Interviewer: An arginine on a helix of the target, a gas vesicle protein from Streptomyces, is paired with two acidic side chains of the starting nanobody at once. Here are both chains, numbered sequentially.

Target: MIGFVGWVLRRVVAEAERVYYDPATVQGELKALEEQLTSGLVDEAEFDRREDELLDRLAEVRRRNDGNGTA

Starting nanobody: QVQLQESGGGLVQPGGSLRLSCAASGDISRFYILGWYRQSPGKQRELVATITRRGKTDHVYSVKGRFTISRENAKNAWYLQMNSLKPEDTGVYYCHADVGVFGESWGQGTQVTVSS

Predicted structure:
């Protein structure tokens, strides 16, 4: 009984992580951030900070997908 | 789309060194992440090292201190310097680029064999 609930929760969490760590999501945010810089909506310091965070996240997404998506 | 070609693989003795190169057919300065992967026989392809557009590098634990990724945007190329090679490093090495929204590109692979 407890093992079944744990099994279900692990599947739900795994599926949510797959959707959350889609590289297209992070790539879209990077593109939007680049557009904000060129439009003058963010300055270079804010752009650098947010770009660093998004690039780190994209690298993590690639690690997760490459280790998980090879099947 | 951008095409990638590896070079620099070969046969080397344990303890030896190789330098892999990846040449891109286009401008790499706008690519988000450049990387190297490897695949040993019977195993899944695994990440070896990455370098971001801003120059931040990351290496998997098994190669840290021995391998170094670098990039030359002016030459549309990036590299993997492999030192202190071990038989366990044997495999096909692939370069990879995260080009942008909905895009990635892979090389065709270069064989690295570490054997006494």
């Amino acid at each position: 009984m407890i093992g079944f609930v744990g099994w279900v929760l692990r599947r739900v969490v795994a599926e949510a992580e797959r959707v959350y760590y889609d590289p297209a999501t992070v790539q879209g945010e990077l593109k939007a951030l680049e557009e904000q810089l060129t439009s003058g909506l963010v300055d270079e310091a804010e752009f650098d900070r947010r770009e660093d965070e998004l690039l780190d996240r994209l690298a993590e997404v690639r690690r997760r997908n490459d280790g998980n998506g090879t099947a | 789309q951008v095409q990638l070609q590896e070079s620099g693989g070969g046969l080397v003795q344990p303890g030896g060194s190789l330098r892999l190169s990846c040449a891109a057919s286009g401008d790499i300065s706008r690519f988000y992440i450049l990387g190297w992967y490897r695949q040993s026989p019977g195993k899944q392809r695994e990440l070896v090292a990455t370098i971001t557009r801003r120059g931040k590098t990351d290496h998997v634990y098994s190669v840290k201190g021995r391998f170094t990724i670098s990039r030359e945007n002016a030459k549309n190329a990036w590299y993997l310097q492999m030192n202190s090679l071990k038989p366990e490093d044997t495999g096909v090495y692939y370069c990879h680029a995260d080009v942008g929204v909905f895009g990635e590109s892979w090389g065709q692979g270069t064989q690295v064999t570490v054997s006494s």

What surrounds that arginine?

Designer: It is the target's Arg62, on a mostly helical site with hydrophobic Leu30, Leu55, Leu58 and Ala59, acidic Glu51, Asp52 and Asp56, and a neighbouring Arg63. Every structure and binding effect here is a computer prediction, not a measurement.

Interviewer: What does K56R do in the binder's CDR2?

Designer: It ranks worse than the starting design. Lys56 forms a salt bridge with the target's Asp56. Arginine keeps the charge, but the variant cannot be placed reliably on the target, so the cause is unclear.

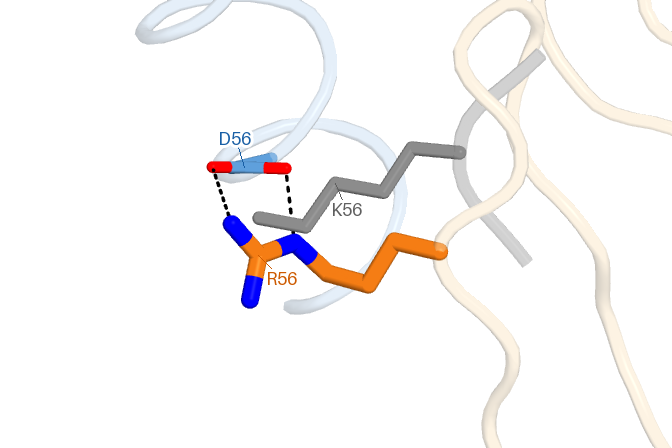
K56R beside Asp56, with the old side chain in gray, the new one in orange and target residues in blue. The close-ups each come from a single predicted structure, whose polar contacts are dashed; a bond that most other predictions lack is treated as absent in the text.

Interviewer: And D58T, in the same loop?

Designer: Predicted binding is weaker. The binder's Asp58 pairs with the target's Arg63, and neutral threonine cannot supply that charge. This may be the reason, though the variant's position is too uncertain to confirm it.

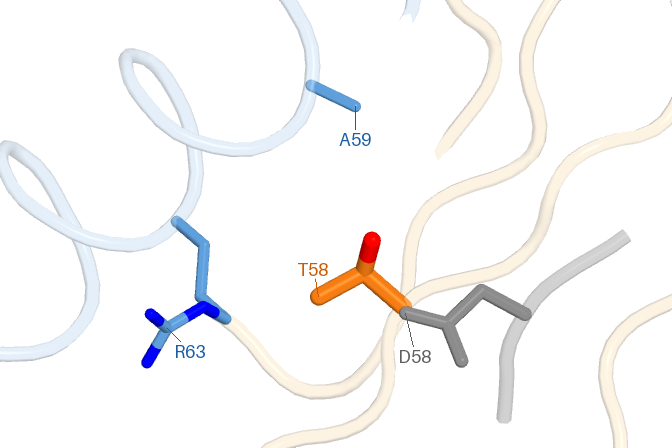
D58T with the target's Ala59 and Arg63.

Interviewer: What about G100D in CDR3?

Designer: It ranks about the same. Gly100 hydrogen-bonds through its backbone to the target's Gln27, whereas aspartate finds no lasting partner. The binder's Arg54 also loses the target's Glu51 and Leu55, and its Phe102 leaves Ala24, at no apparent net cost. The starting design remains the parent sequence.

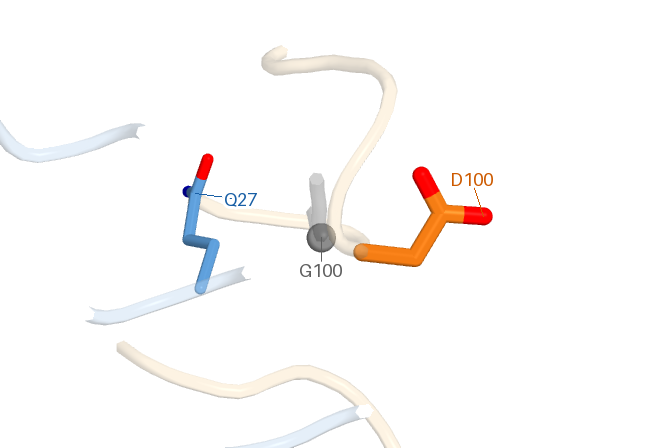
G100D with the target's Gln27.

Interviewer: Suppose that glycine becomes arginine, G100R?

Designer: Predicted affinity rises, and this becomes the parent sequence. Arg100 only grazes the target's Gln27, without the former backbone hydrogen bond. The binder's Phe102 gains packing against Gln27, while its Thr52 leaves the target's Leu55 and its Arg54 leaves Asp48. These mixed changes offer no clear explanation.

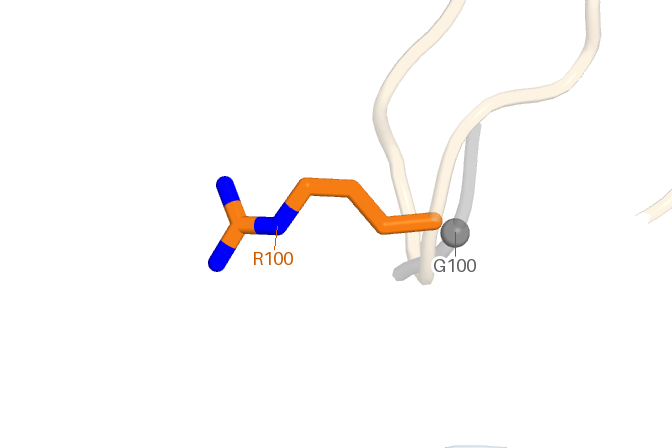
G100R, with the old binder overlaid on the new pose.

Interviewer: How does K56R fare on this background?

Designer: It is expected to hurt here too. Lys56 now only brushes the target's Asp56, and arginine packs against it and forms a salt bridge. However, the binder's Phe102 loses its backbone hydrogen bond to the target's Gln27. A local gain may come at a cost elsewhere, and lysine stays.

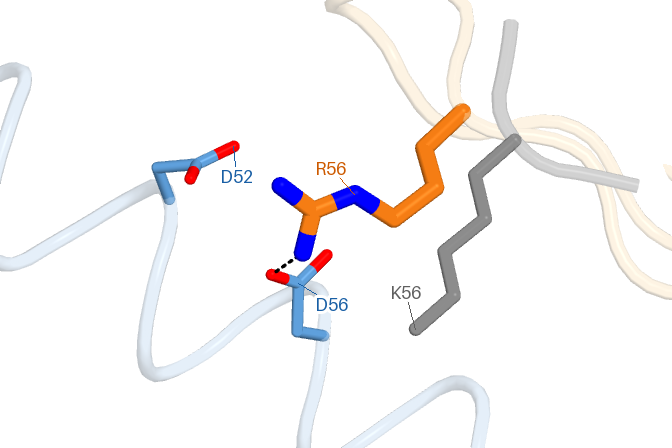
K56R with the target's Asp52 and Asp56.

Interviewer: What happens with F102G in CDR3?

Designer: Predicted affinity falls. Phe102 lies against the target's Ala24, Gln27 and Gly28, besides making that backbone bond, and glycine holds none of these contacts. Small residues such as alanine and glycine leave room on a helix surface, which a flat ring probably covers well.

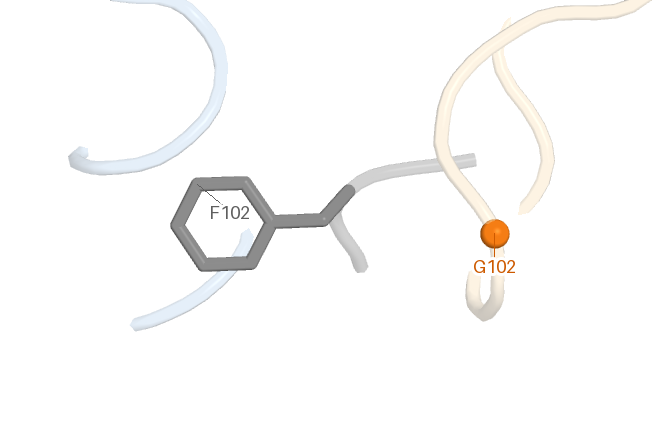
F102G, with the old binder overlaid on the new pose.

Interviewer: And next door, G103V?

Designer: That variant ranks better, so Val103 joins Arg100 in the parent sequence. Neither glycine nor valine keeps a steady contact with the target. Valine restricts the backbone and might stiffen CDR3 in a useful shape, but that is only an inference.

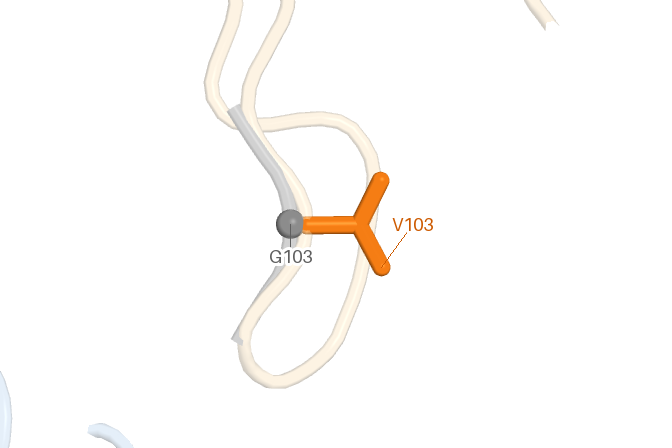
G103V, with no target residue close enough to draw.

Interviewer: What does reversing a CDR2 charge with D58K do?

Designer: Predicted binding is far weaker. Asp58 packs against the target's Arg63 and forms a salt bridge with it. Lysine touches Ala59 and Arg63 and finds a new partner in Glu60, but puts a positive charge beside an arginine. The binder's Asp98 also loses contact with the target's Leu58. Together with the threonine result, this suggests the position needs an acid.

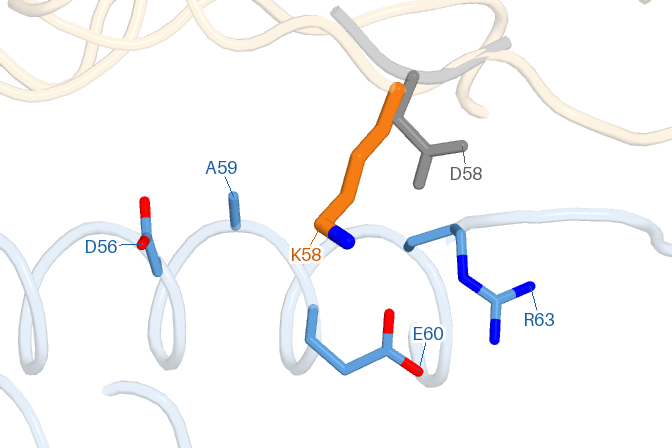
D58K with the target's Asp56, Ala59, Glu60 and Arg63.

Interviewer: Back in CDR3, what about R100S?

Designer: Predicted affinity is essentially unchanged. Serine skims the target's Gln27 just as arginine does, so the earlier gain probably does not depend on a long, positive side chain. The parent sequence keeps Arg100.

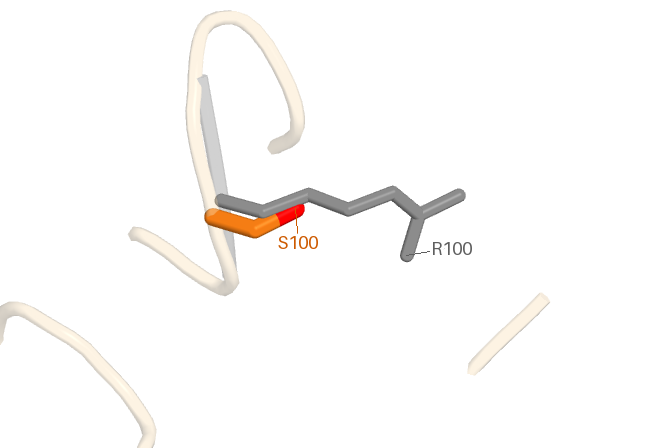
R100S, with no target residue close enough to draw.

Interviewer: And E104M, further along that loop?

Designer: It ranks level with the parent sequence. Glu104 forms a salt bridge with the target's Arg62, which methionine hardly reaches. That bridge looks dispensable, perhaps because the binder's Asp98 pairs with the same arginine. The substitution is not kept.

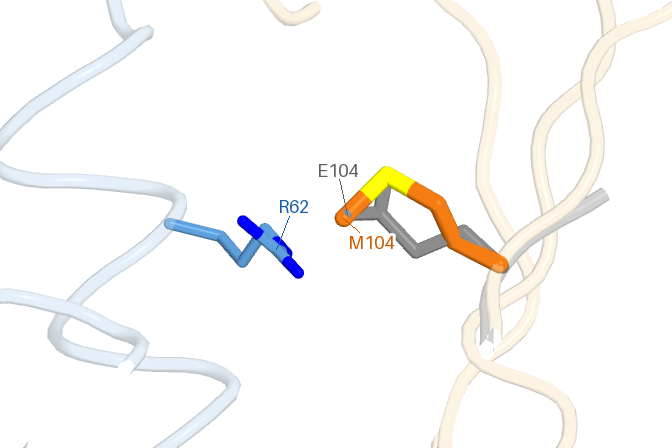
E104M with the target's Arg62.

Interviewer: How about R53Q in CDR2?

Designer: It is expected neither to help nor to hurt. Arg53 pairs with the target's Glu51, while glutamine rests against Leu55 instead. The new packing may offset the lost salt bridge, but with nothing gained, arginine stays.

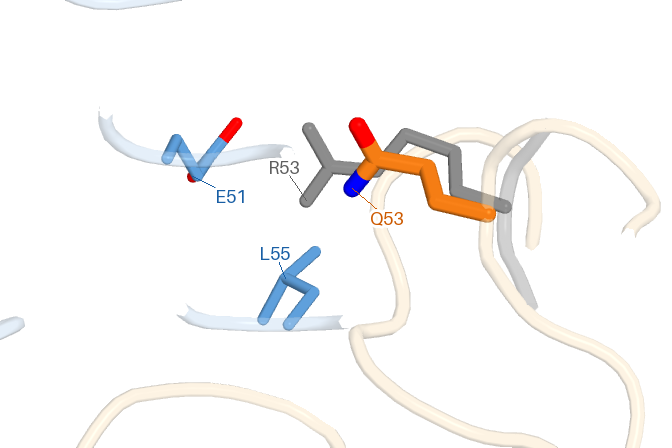
R53Q with the target's Glu51 and Leu55.

Interviewer: What follows from D98R in CDR3?

Designer: Predicted affinity falls sharply. Asp98 packs against the target's Leu58 and forms a salt bridge with Arg62. The variant has no trustworthy pose, so its contacts are unknown, but a bulky positive group facing Arg62 would plausibly be repelled.

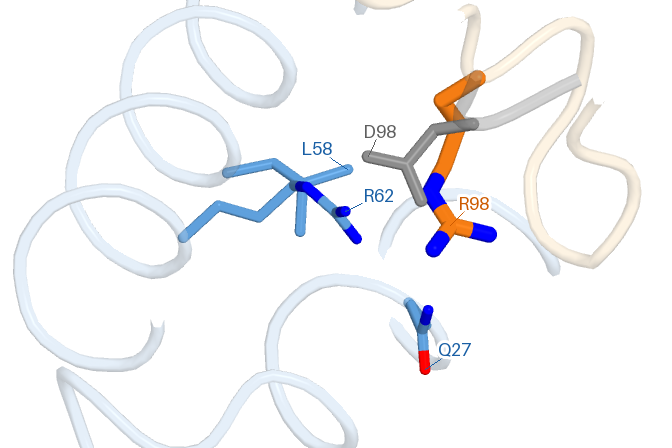
D98R with the target's Gln27, Leu58 and Arg62.

Interviewer: Turning to CDR1, what does I33R do?

Designer: It ranks far worse. Ile33 sits against the target's Leu58 and Ala59. With arginine the binder adopts a different pose, in which Arg33 forms salt bridges with the target's Asp52 and Asp56, packs on Leu55 and hydrogen-bonds to its backbone. Those new bonds apparently cannot replace the original hydrophobic fit.

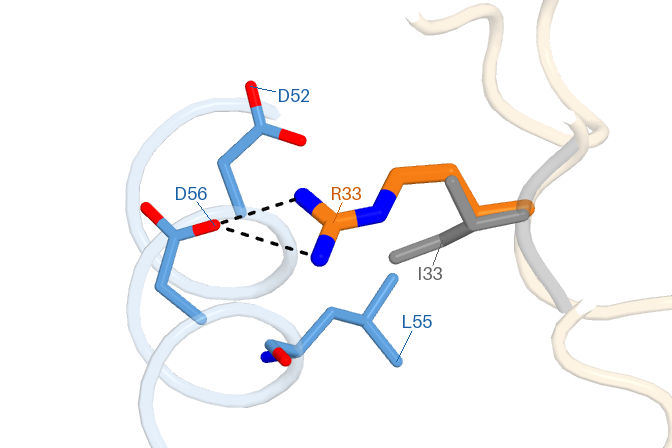
I33R with the target's Asp52, Leu55 and Asp56, the old binder overlaid on the new pose.

Interviewer: And I33L?

Designer: Predicted binding is stronger, and Leu33 enters the parent sequence. Leucine keeps the contacts with the target's Leu58 and Ala59 and also reaches Arg62, while the binder's Tyr32 gains packing against Leu58. Leucine branches farther from the backbone than isoleucine does, which seems to suit this surface.

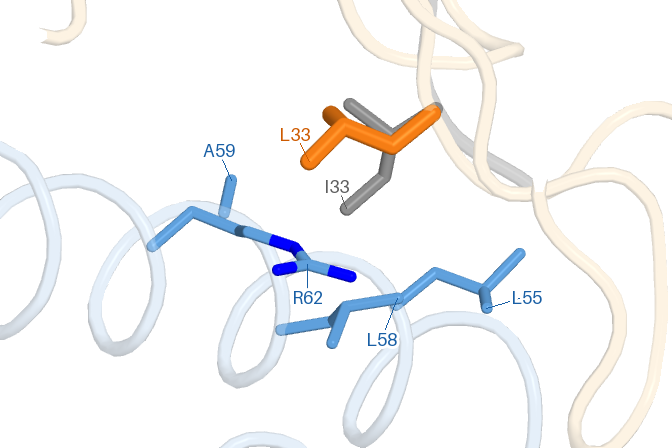
I33L with the target's Leu55, Leu58, Ala59 and Arg62.

Interviewer: What about its neighbour, with Y32S?

Designer: Predicted affinity is much lower. Tyr32 spans the target's Leu30, Leu55 and Leu58, whereas serine only grazes the last two. CDR3 is affected too: Val101 trades the target's Leu30 and Lys31 for Gln27, and Phe102 loses its backbone bond to Gln27. The ring probably both covers the leucines and supports that loop.

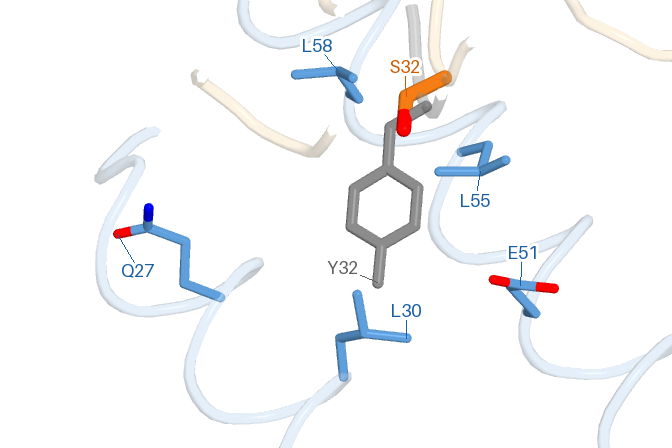
Y32S with the target's Gln27, Leu30, Glu51, Leu55 and Leu58.

Interviewer: How does L33S compare with the parent sequence?

Designer: It is expected to hurt badly. Serine keeps none of leucine's packing against the target's Leu58, Ala59 and Arg62. The binder's framework Leu47 picks up Arg62, but its Phe102 loses the target's Lys31. With serine and arginine both faring poorly, position 33 appears to need hydrophobic bulk.

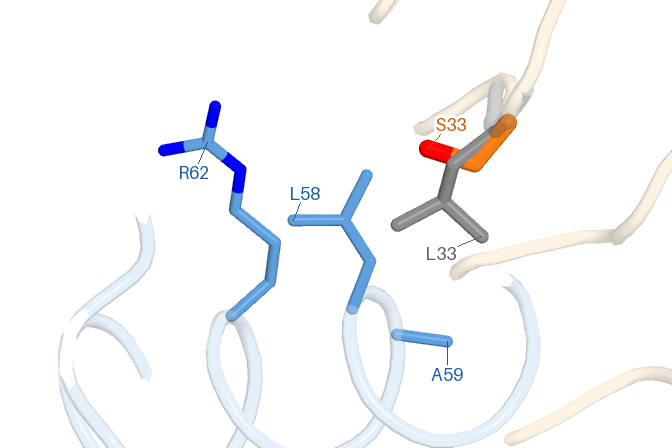
L33S with the target's Leu58, Ala59 and Arg62.

Interviewer: And R53T in CDR2?

Designer: This variant ranks worse. The salt bridge to the target's Glu51 disappears, threonine scarcely touches Leu55, and the binder's Tyr32 loses the target's Leu58. Glutamine is tolerated without that bridge, so the likelier problem is that threonine is too short to make a useful contact of its own.

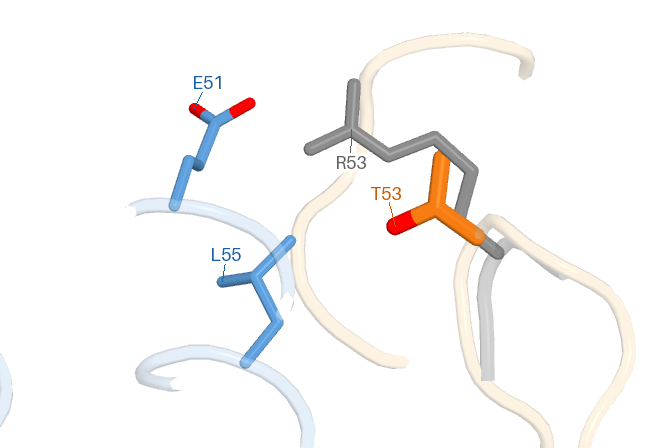
R53T with the target's Glu51 and Leu55.

Interviewer: What does shortening a CDR3 acid with E104D do?

Designer: Predicted binding holds steady. Aspartate preserves the salt bridge with the target's Arg62, and the binder's His59 gains a backbone hydrogen bond to the target's Arg63, without evident benefit. As with methionine, the position looks tolerant, and Glu104 stays.

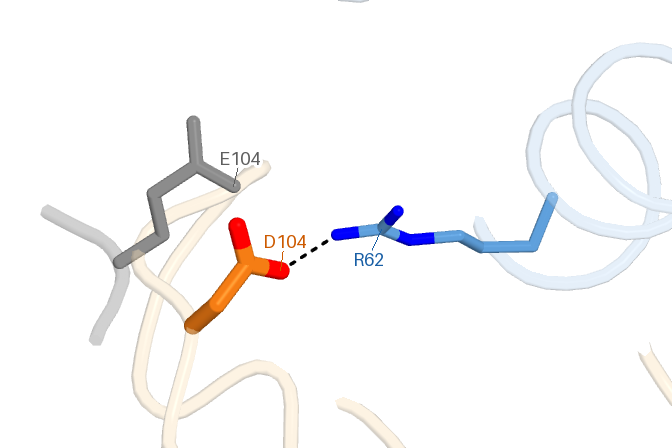
E104D with the target's Arg62.

Interviewer: And F102Y, in the same loop?

Designer: It ranks about the same and is not adopted. Phe102 packs against the target's Ala24, Gln27, Gly28 and Lys31. Tyrosine retains the packing and backbone bond at Gln27 and exchanges the rest for a hydrogen bond to the backbone of Gly28. Either ring seems to serve, unlike glycine.

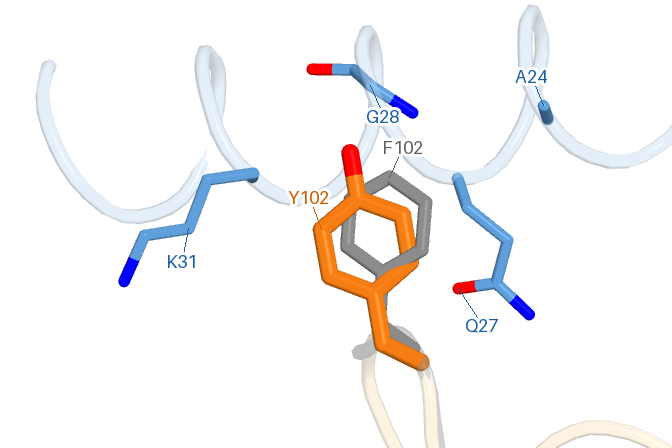
F102Y with the target's Ala24, Gln27, Gly28 and Lys31.

Interviewer: Which design is best overall?

Designer: The one carrying I33L/G100R/G103V, which ranks far better than the start and has a confidently predicted interface.

Its sequence: QVQLQESGGGLVQPGGSLRLSCAASGDISRFYLLGWYRQSPGKQRELVATITRRGKTDHVYSVKGRFTISRENAKNAWYLQMNSLKPEDTGVYYCHADVRVFVESWGQGTQVTVSS

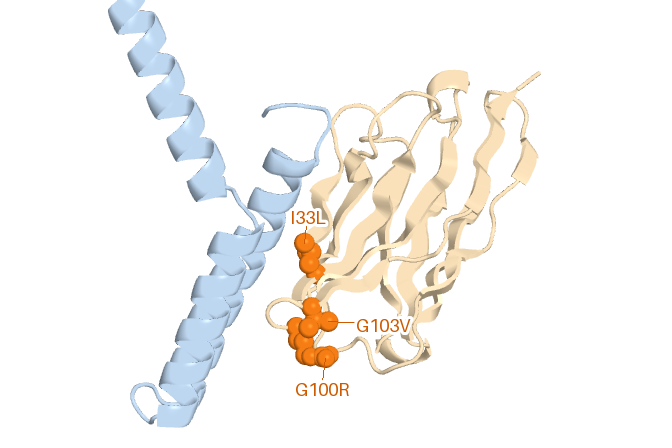
The final complex, with the target pale blue, the binder pale orange and side chains that differ from the start as orange spheres.

Interviewer: So what does this target want from a binder?

Designer: The predictions favor a hydrophobic centre flanked by matched charges. The binder's Tyr32 covers the target's Leu30, Leu55 and Leu58, and leucine at binder position 33 fits against Leu58, Ala59 and Arg62. An aromatic ring at 102 lies along the helix around the target's Gln27. The binder's Asp98 and Asp58 supply acids for the target's Arg62 and Arg63, respectively.

At the other binder positions, the predictions favor arginine or glutamine over threonine at 53, and lysine over arginine at 56. Position 104 is permissive. Arginine or serine at 100 and valine at 103 are favored despite little or no direct contact.

What they disfavor is shrinking 32, 33 or 102, putting arginine at 33, removing the acid at 58, or facing the target's two arginines with positive charges. A new salt bridge alone is no assurance of stronger predicted binding.